Side-chain swaps in a minibinder for an asymmetrical bis(5'-nucleosyl)-tetraphosphatase

The target is bis(5'-nucleosyl)-tetraphosphatase [asymmetrical] from Bacillota.

Target sequence: MSYEKSCGAVVYKTSNKGIKYLLLKSIGLDSYWGFPKGHMEYSETEEETALREVFEECGLKVNLIDGFRATDKYNIDNFIEKEVVLFLGEADNSLIKIQVEEIEDYRWCNYEEAKSLLTYESGRRILSETNKFLCE

Starting binder sequence: SYFERVRKKAIESLDDMEKFLIKEGYDEKEVKKQVNEIKKKFKKAKSIYEMRNTLREHKPKLMKNFPKVKGQYKKVMKVLDEP

This is the structural model for those sequences.
């Protein structure tokens, strides 16, 4: 069993109409809606990976919020244990520039829209955790 | 079969990489040589793990010869990573 880690962030912004979360429609075996993330490169910290991947996939520089770190774990076939680590990042004012090789689309969503759009239950769980964290 | 779906999609993504690199102006013969080398190994692979390892082993040469390949490399890896 080998081990692999990807890091990213739940990216949000705040407006007079509330919190908006960034969702990306990612290319994979099948297309899916989720959060920006990608593999750690050698010598990076988890936070460095998350910042780099958010910038590469959607062109945003984010400020990572202290005290939030969520994880998801699963197996790929019988040989790979995969861990995903997501931080919470406040977006800057930059325009979205998706990386078209990996990302098909993006959307800024309120909580209910994001919950409905996310493809996987693990993403919905992590969204709920971020929303609770931000609203406390 | 899940494995065969993953293999098929990964090979299709390698075909996309080849087309992208040729469109970017890299030498067609060199692009096809390196992409076909990976495709042959994907066709013989017996696990997703083998395909991931193959792709990683070829990463340095791909990046050296085709600096613009990074996005396409990550696309292939996402197929092999799919949650």
């Amino acid at each position: 069993m080998s081990y692999e880690k990807s890091c990213g962030a739940v990216v949000y912004k705040t407006s007079n109409k509330g919190i908006k979360y960034l969702l990306l429609k990612s290319i994979g075996l099948d297309s899916y809606w989720g959060f920006p993330k990608g593999h750690m490169e050698y010598s990076e910290t988890e936070e460095e990976t998350a910042l780099r991947e958010v910038f590469e996939e959607c062109g945003l520089k984010v400020n990572l919020i202290d005290g939030f770190r969520a994880t998801d774990k699963y197996n790929i076939d019988n040989f790979i244990e995969k861990e995903v680590v997501l931080f919470l990042g406040e977006a800057d004012n930059s325009l979205i520039k998706i990386q078209v090789e990996e990302i098909e689309d993006y959307r800024w969503c309120n909580y209910e829209e994001a919950k409905s759009l996310l493809t996987y239950e693990s993403g919905r769980r992590i969204l709920s955790e971020t929303n609770k964290f931000l609203c406390e | 079969s899940y494995f065969e779906r993953v293999r098929k999609k990964a090979i299709e993504s390698l075909d996309d990489m080849e087309k992208f690199l040729i469109k970017e102006g890299y030498d067609e013969k060199e692009v096809k040589k390196q992409v076909n080398e990976i495709k042959k190994k994907f066709k013989k692979a017996k696990s997703i793990y083998e395909m991931r390892n193959t792709l990683r082993e070829h990463k340095p040469k791909l990046m050296k010869n085709f600096p613009k390949v990074k996005g396409q490399y990550k696309k292939v890896m996402k197929v092999l990573d799919e949650p």

All structures and binding changes described here are computed predictions, and none has been checked by measurement.

What does I48R do in the binder's third helix? Predicted affinity holds about level, so the starting design remains the incumbent, the best so far and the basis for the next swap. Like isoleucine, Arg48 rests against target Ile76 and Asp77 and makes a backbone hydrogen bond to Asp77. It adds a salt bridge to that aspartate, but binder Ser47 loses touch with target Phe79, so gains and losses may cancel.

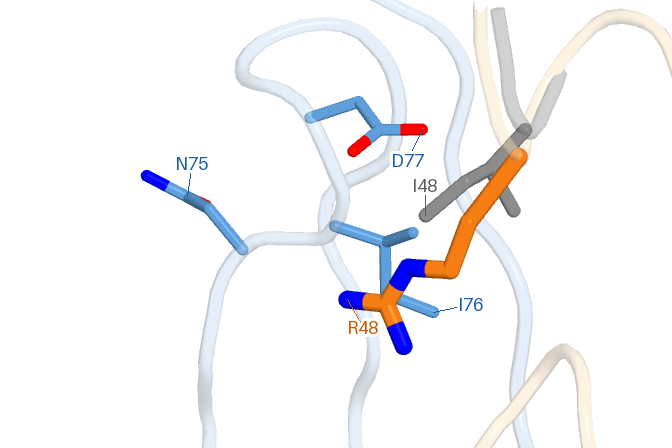
I48R, with the old side chain in gray, the new one in orange, and target Asn75, Ile76 and Asp77 in blue. Only one of the repeated predictions is pictured each time, with dashes for its possible hydrogen bonds; only those that persist from model to model count as bonds in the text.

How does S47T fare, in the loop just before that helix? Predicted affinity rises, and this design becomes the incumbent. Both serine and threonine lie against target Phe79, and threonine's extra methyl group could fit the ring more snugly. Contacts also shift elsewhere, with binder Asp81 gaining a backbone hydrogen bond to target Tyr74, so the cause need not be local.

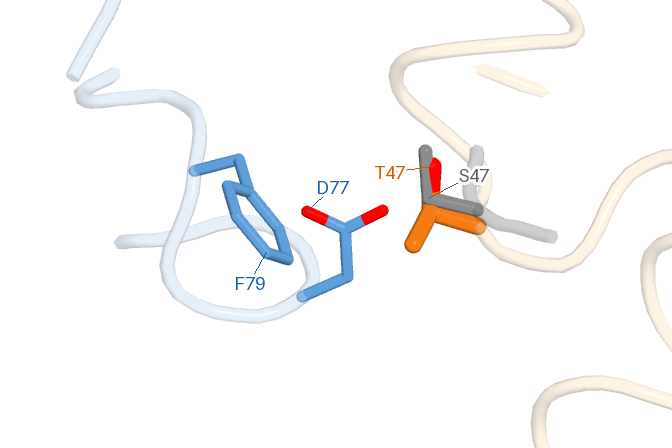
S47T beside target Asp77 and Phe79.

What follows from K78Y in the fourth helix? The design is a far poorer predicted binder, and lysine stays. Binder Lys78 forms salt bridges with target Glu57 and Glu102, whereas the tyrosine design cannot be placed reliably on the target. A bulky, neutral ring is probably a poor substitute for a flexible positive side chain among these acids.

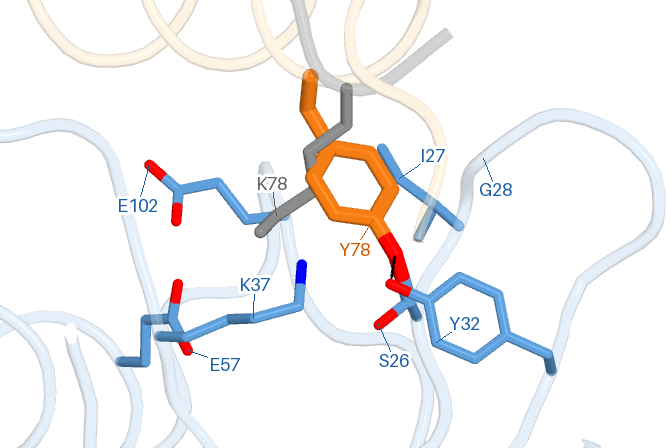
K78Y among target residues including Ile27, Glu57 and Glu102.

What happens when T47K puts a charge in the loop before the third helix? The swap is expected to reduce affinity, so threonine is kept. Lys47 still touches target Phe79, but binder Ile48 parts from target Ile76, and binder Tyr49 loses its backbone hydrogen bond to target Asp77. The longer side chain seems to unsettle the start of the helix.

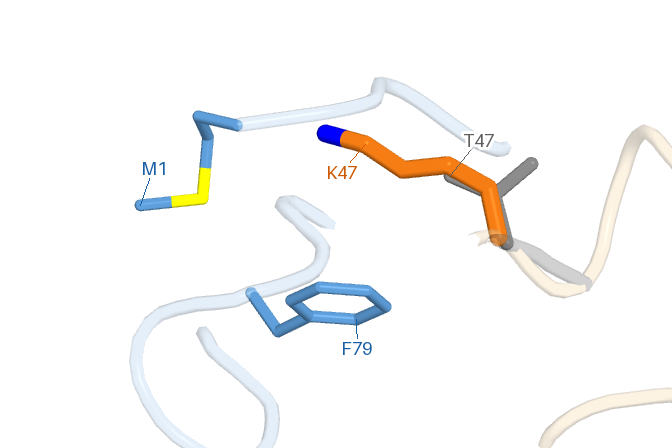
T47K near target Met1 and Phe79, with the old binder laid onto the new pose.

How does the fourth helix respond to M77S? Predicted affinity falls sharply, and the incumbent stands. Binder Met77 leans on target His39, and with serine there the binder has no dependable modelled position. Serine is short and polar, and presumably cannot cover the histidine ring as methionine does.

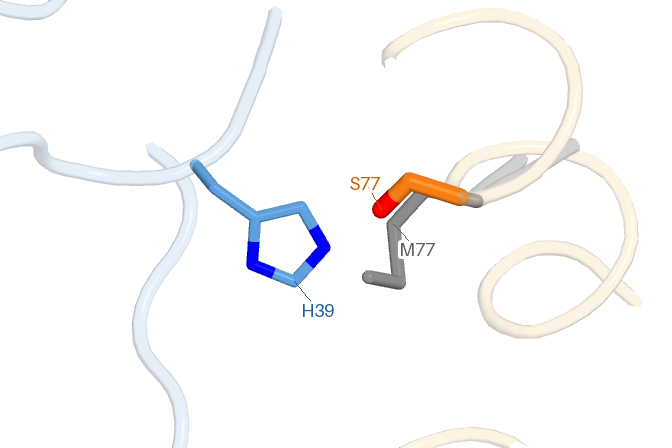
M77S next to target His39.

What comes of R5K/I48E, in the first and third helices? The pair is expected to hurt binding badly and is dropped. In the incumbent, Arg5 touches target Leu29 and pairs with Asp30, while binder Ile48 meets target Ile76 and Asp77. The new complex is too uncertain to read. Repulsion between binder Glu48 and target Asp77 is plausible, but neither swap is tested alone.

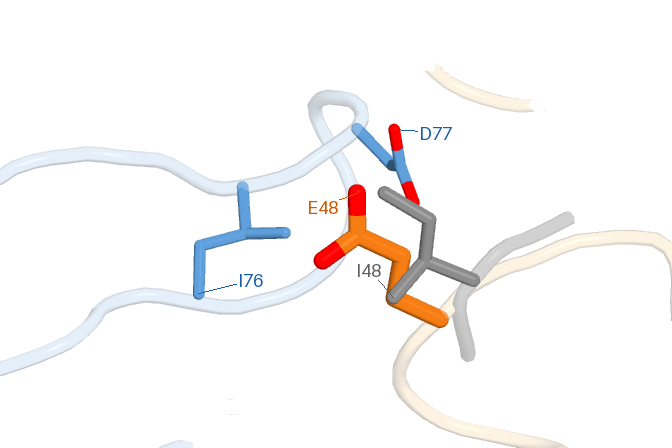
The I48E swap with target Ile76 and Asp77.

What about Q72H/P83F, in the fourth helix and at the binder's C-terminus? Predicted affinity drops steeply, and neither swap is kept. Binder Gln72 lies against target Glu101, and binder Pro83 nestles among target Tyr32, Tyr74 and Tyr120. No trustworthy arrangement emerges after the swaps. Phenylalanine might crowd the tyrosines, though the histidine could equally be responsible.

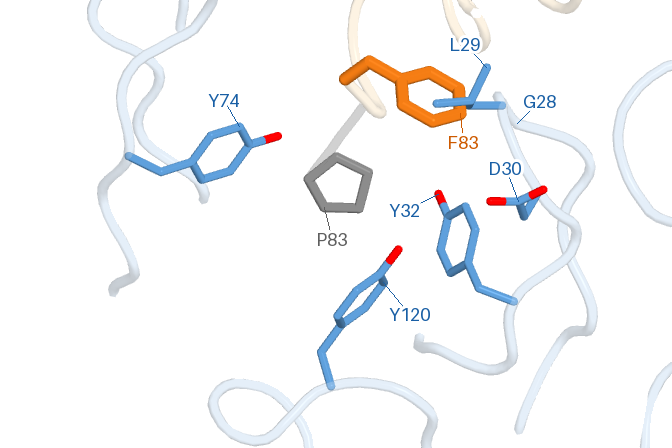
P83F near target Tyr32, Tyr74 and Tyr120, with the variant laid onto the earlier design's pose.

What is the effect of R52K/K75R, which trades basic residues in the third and fourth helices? The design is a far better predicted binder and takes over as the incumbent. Lys52 keeps the arginine's salt bridge to target Glu4 and its contact with Ile80, although it sits near the like charge of target Lys82. Binder Arg75 still lies along target Ile27 and Glu101 and adds a hydrogen bond to the Glu101 backbone, an interaction that suits its guanidinium group. This comparison alone cannot divide the credit.

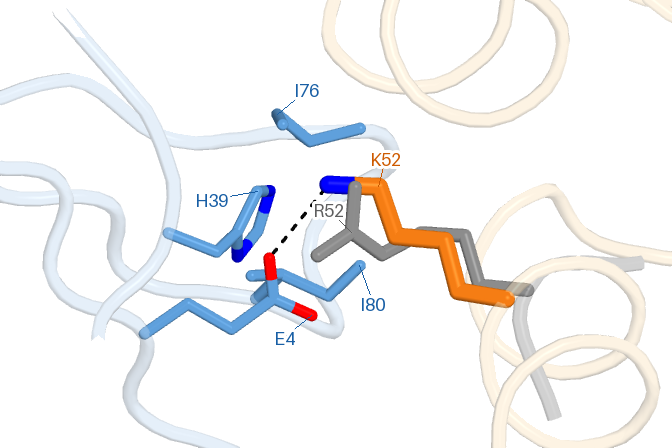
The R52K swap with target Glu4, His39, Ile76 and Ile80.

How does E82Q play out in the binder's tail? Predicted affinity is essentially unchanged, and glutamate stays. Either side chain touches target Ile76, which suggests that the negative charge contributes little here.

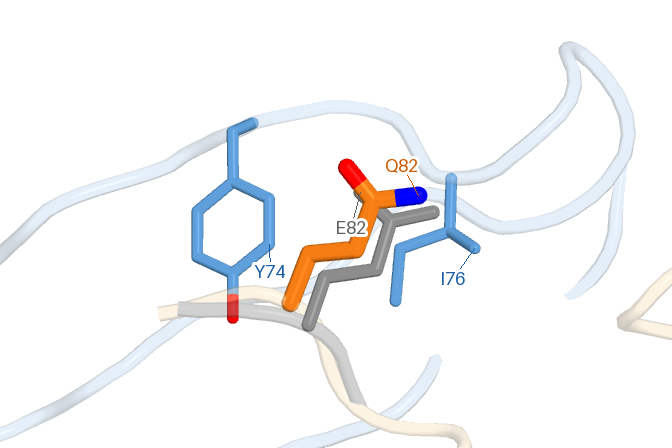
E82Q beside target Tyr74 and Ile76.

Where does Q72M, in the fourth helix, leave the design? It is expected to enhance affinity, and Met72 joins the incumbent. Methionine lies against target Glu101 just as glutamine does. Elsewhere, binder Phe20 now reaches that glutamate, binder Lys59 forms a salt bridge with target Glu41, and binder Lys70 settles against target Glu56, while a hydrogen bond from binder Lys9 to the target Leu29 backbone disappears. The gain may come from this broader reseating.

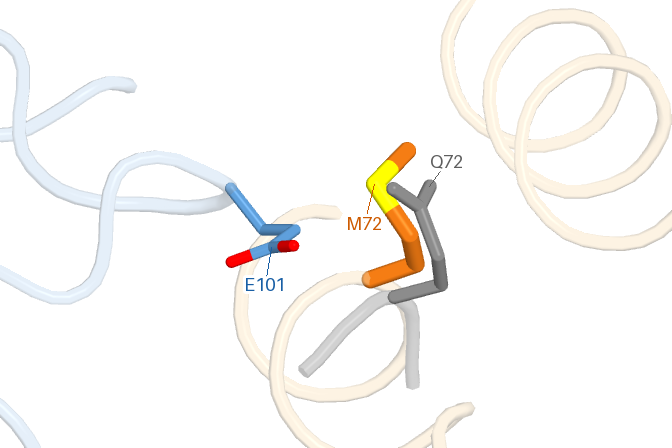
Q72M next to target Glu101.

What happens if K52R returns arginine to the third helix? Predicted affinity falls, so lysine is retained. Arg52 makes the same contacts with target Glu4 and Ile80 and even avoids the close approach to target Lys82, so the contacts do not explain the loss. The comparison does isolate this position, suggesting that Lys52 supplies some of the earlier paired gain.

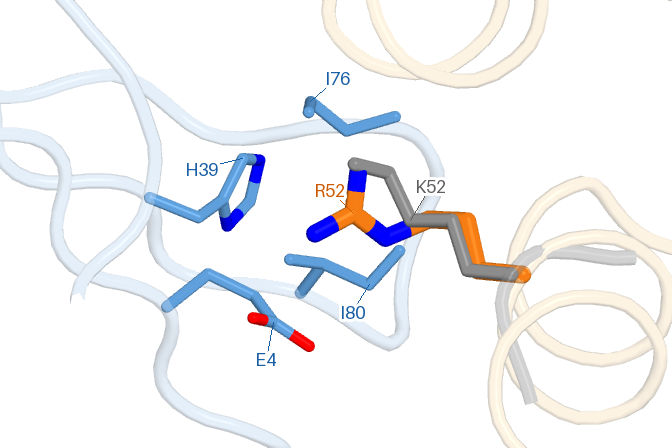
K52R among target Glu4, His39, Ile76 and Ile80.

And if T47S returns serine to the loop? The design is about as good a predicted binder as the incumbent, which keeps Thr47. Both residues touch target Phe79. Threonine's earlier advantage does not reappear, so any benefit from its methyl group seems to depend on the rest of the binder.

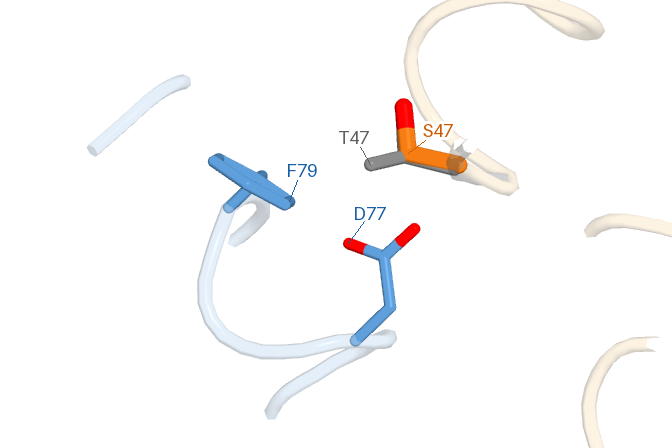
T47S with target Asp77 and Phe79.

What does Y49L do near the start of the third helix? It is expected neither to help nor to hurt, and tyrosine stays. Leucine preserves the contacts with target Ser2, Phe79 and Ile80, along with the backbone hydrogen bond to Asp77. This largely hydrophobic patch apparently accepts an aliphatic side chain as readily as a ring.

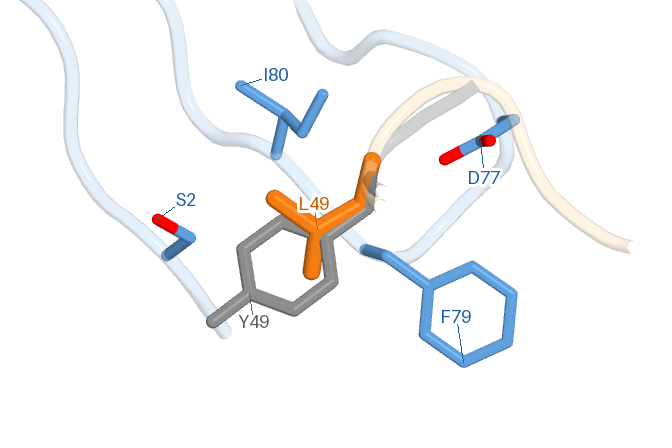
Y49L beside target Ser2, Asp77, Phe79 and Ile80.

How does R5M/E82W fare, with swaps in the first helix and the tail? This is a poorer predicted binder, and it is set aside. Met5 still touches target Leu29 but cannot keep arginine's salt bridge to Asp30. Binder Glu82 also touches Leu29 in the incumbent, whereas Trp82 makes a backbone hydrogen bond to target Tyr74, and binder Asp81 loses its own. The missing charge pair could account for the decline, but so could the rearranged tail.

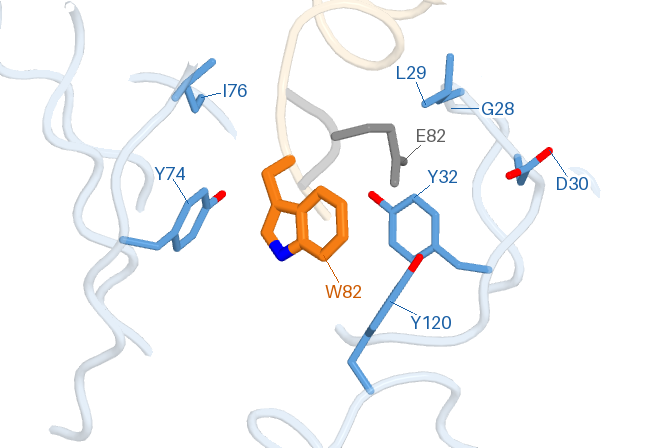
The E82W swap with target residues including Leu29, Tyr32, Tyr74 and Ile76.

What comes of K74H in the fourth helix? The swap is expected to hurt binding and is not carried forward. Binder Lys74 forms salt bridges with target Glu53, Glu56, Glu57 and Glu102. Histidine holds only Glu102, through close contact and a hydrogen bond, and binder Lys59 and Lys70 lose their bridges to target Glu41. A shorter, mostly neutral side chain seems ill suited to this acidic cluster.

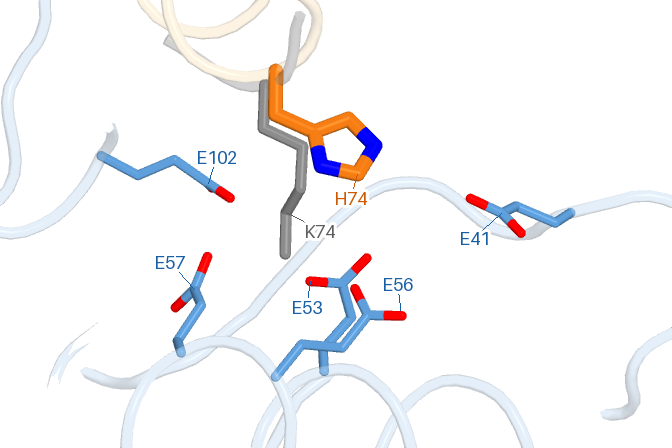
K74H with target Glu41, Glu53, Glu56, Glu57 and Glu102.

What does a small polar residue do in the same helix, with M72N? Predicted affinity stays about the same, and methionine remains. Asn72 also touches target Glu101, while binder Arg75 trades its hydrogen bond to that residue's backbone for contact with target Glu102. Since asparagine does about as well, hydrophobicity alone is unlikely to explain methionine's edge over glutamine.

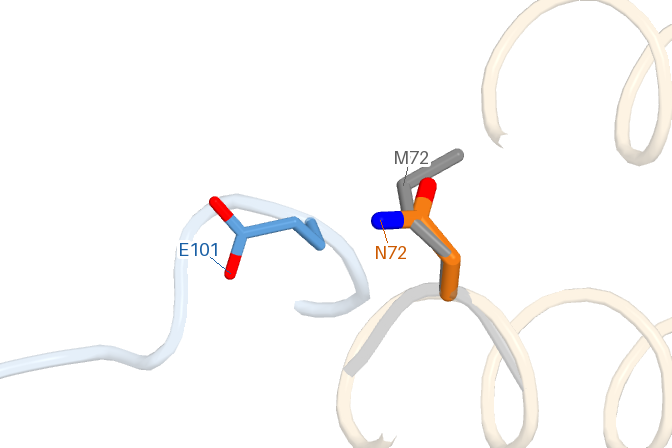
M72N beside target Glu101.

How does the third helix take I48Y? Predicted affinity falls a long way, and isoleucine is kept. Tyr48 retains the contacts with target Ile76 and Asp77, including the backbone hydrogen bond. The losses lie farther off: binder Phe20 leaves target Glu101, binder Lys70 eases away from target Glu56, and binder Lys74 gives up its bridge to target Glu57. Because flexible arginine is tolerated here in the starting design, the rigid ring may be what shifts the binder.

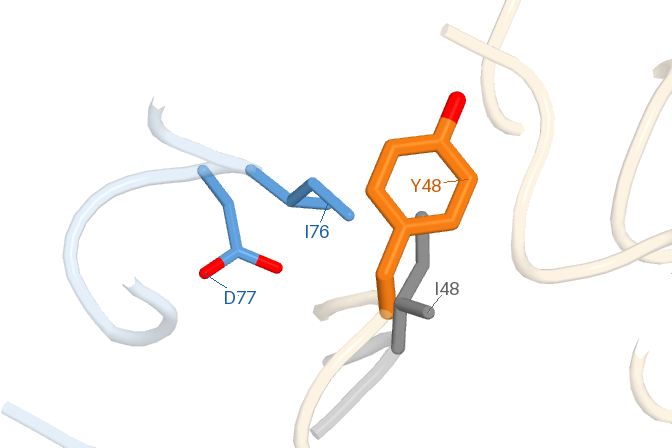
I48Y next to target Ile76 and Asp77.

What is the result of P83M at the end of the chain? No real change in affinity is expected, and proline stays. In the incumbent, Pro83 only grazes target Tyr74 and Tyr120. Methionine rests against both and makes backbone hydrogen bonds to target Tyr32 and Lys37. These additions bring no evident benefit, perhaps because a chain end is costly to hold still.

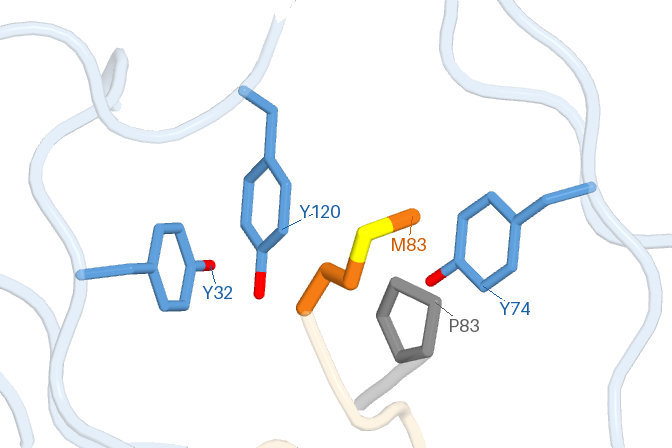
P83M near target Tyr32, Tyr74 and Tyr120, with the old binder laid onto the new pose.

What follows from R56W/K70R, in the third and fourth helices? The design is a comparable predicted binder, and the incumbent stands. Binder Arg56 forms a salt bridge with target Glu4, while Trp56 finds no lasting partner. Binder Arg70 keeps lysine's bridges to target Glu41 and Glu56 and remains near the like charge of target Arg52. The lost bridge looks dispensable, unless the swaps offset each other.

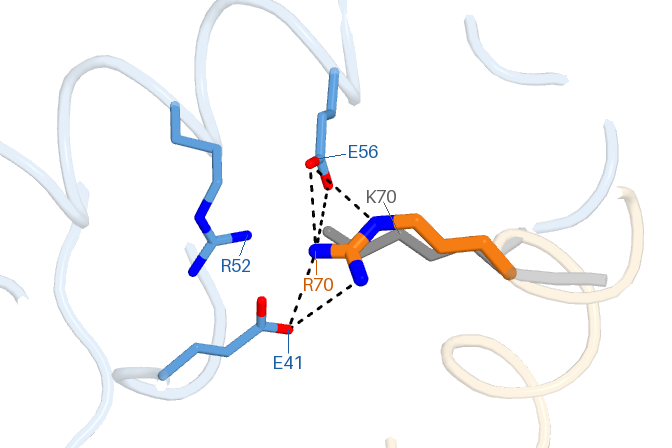
The K70R swap with target Glu41, Arg52 and Glu56.

The best design overall carries S47T/R52K/Q72M/K75R. It is a far better predicted binder than the start, and its interface is modelled with confidence.

Final binder sequence: SYFERVRKKAIESLDDMEKFLIKEGYDEKEVKKQVNEIKKKFKKAKTIYEMKNTLREHKPKLMKNFPKVKGMYKRVMKVLDEP

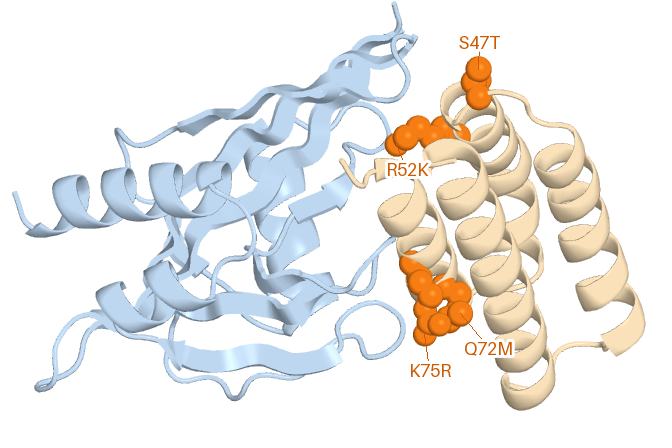
The whole final complex, with the target in pale blue, the binder in pale orange, and side chains that differ from the start as orange spheres.

The predictions favor a binder that meets this target's glutamates with long, positive side chains. The clearest cases are binder Lys74, facing target Glu53, Glu56, Glu57 and Glu102, and binder Lys78, facing Glu57 and Glu102. Between these lysines, binder Met77 supplies a long nonpolar side chain against target His39. Lysine is preferred to arginine at binder position 52, opposite target Glu4. Binder Arg75 belongs to the favored combination, though it is never tested alone, and at position 72 methionine is preferred to glutamine, with asparagine about as good.

Along the target's Ile76 to Ile80 stretch, the predictions favor a small threonine or serine at binder position 47, isoleucine or arginine at 48, and tyrosine or leucine at 49. They argue against lysine at 47, tyrosine at 48 or 78, histidine at 74 and serine at 77. The pairs R5K/I48E, Q72H/P83F and R5M/E82W are also disfavored, without a clear culprit in any of them. An added contact, whether a salt bridge at binder position 48 or a closer fit at the C-terminus, is not by itself enough to raise predicted affinity.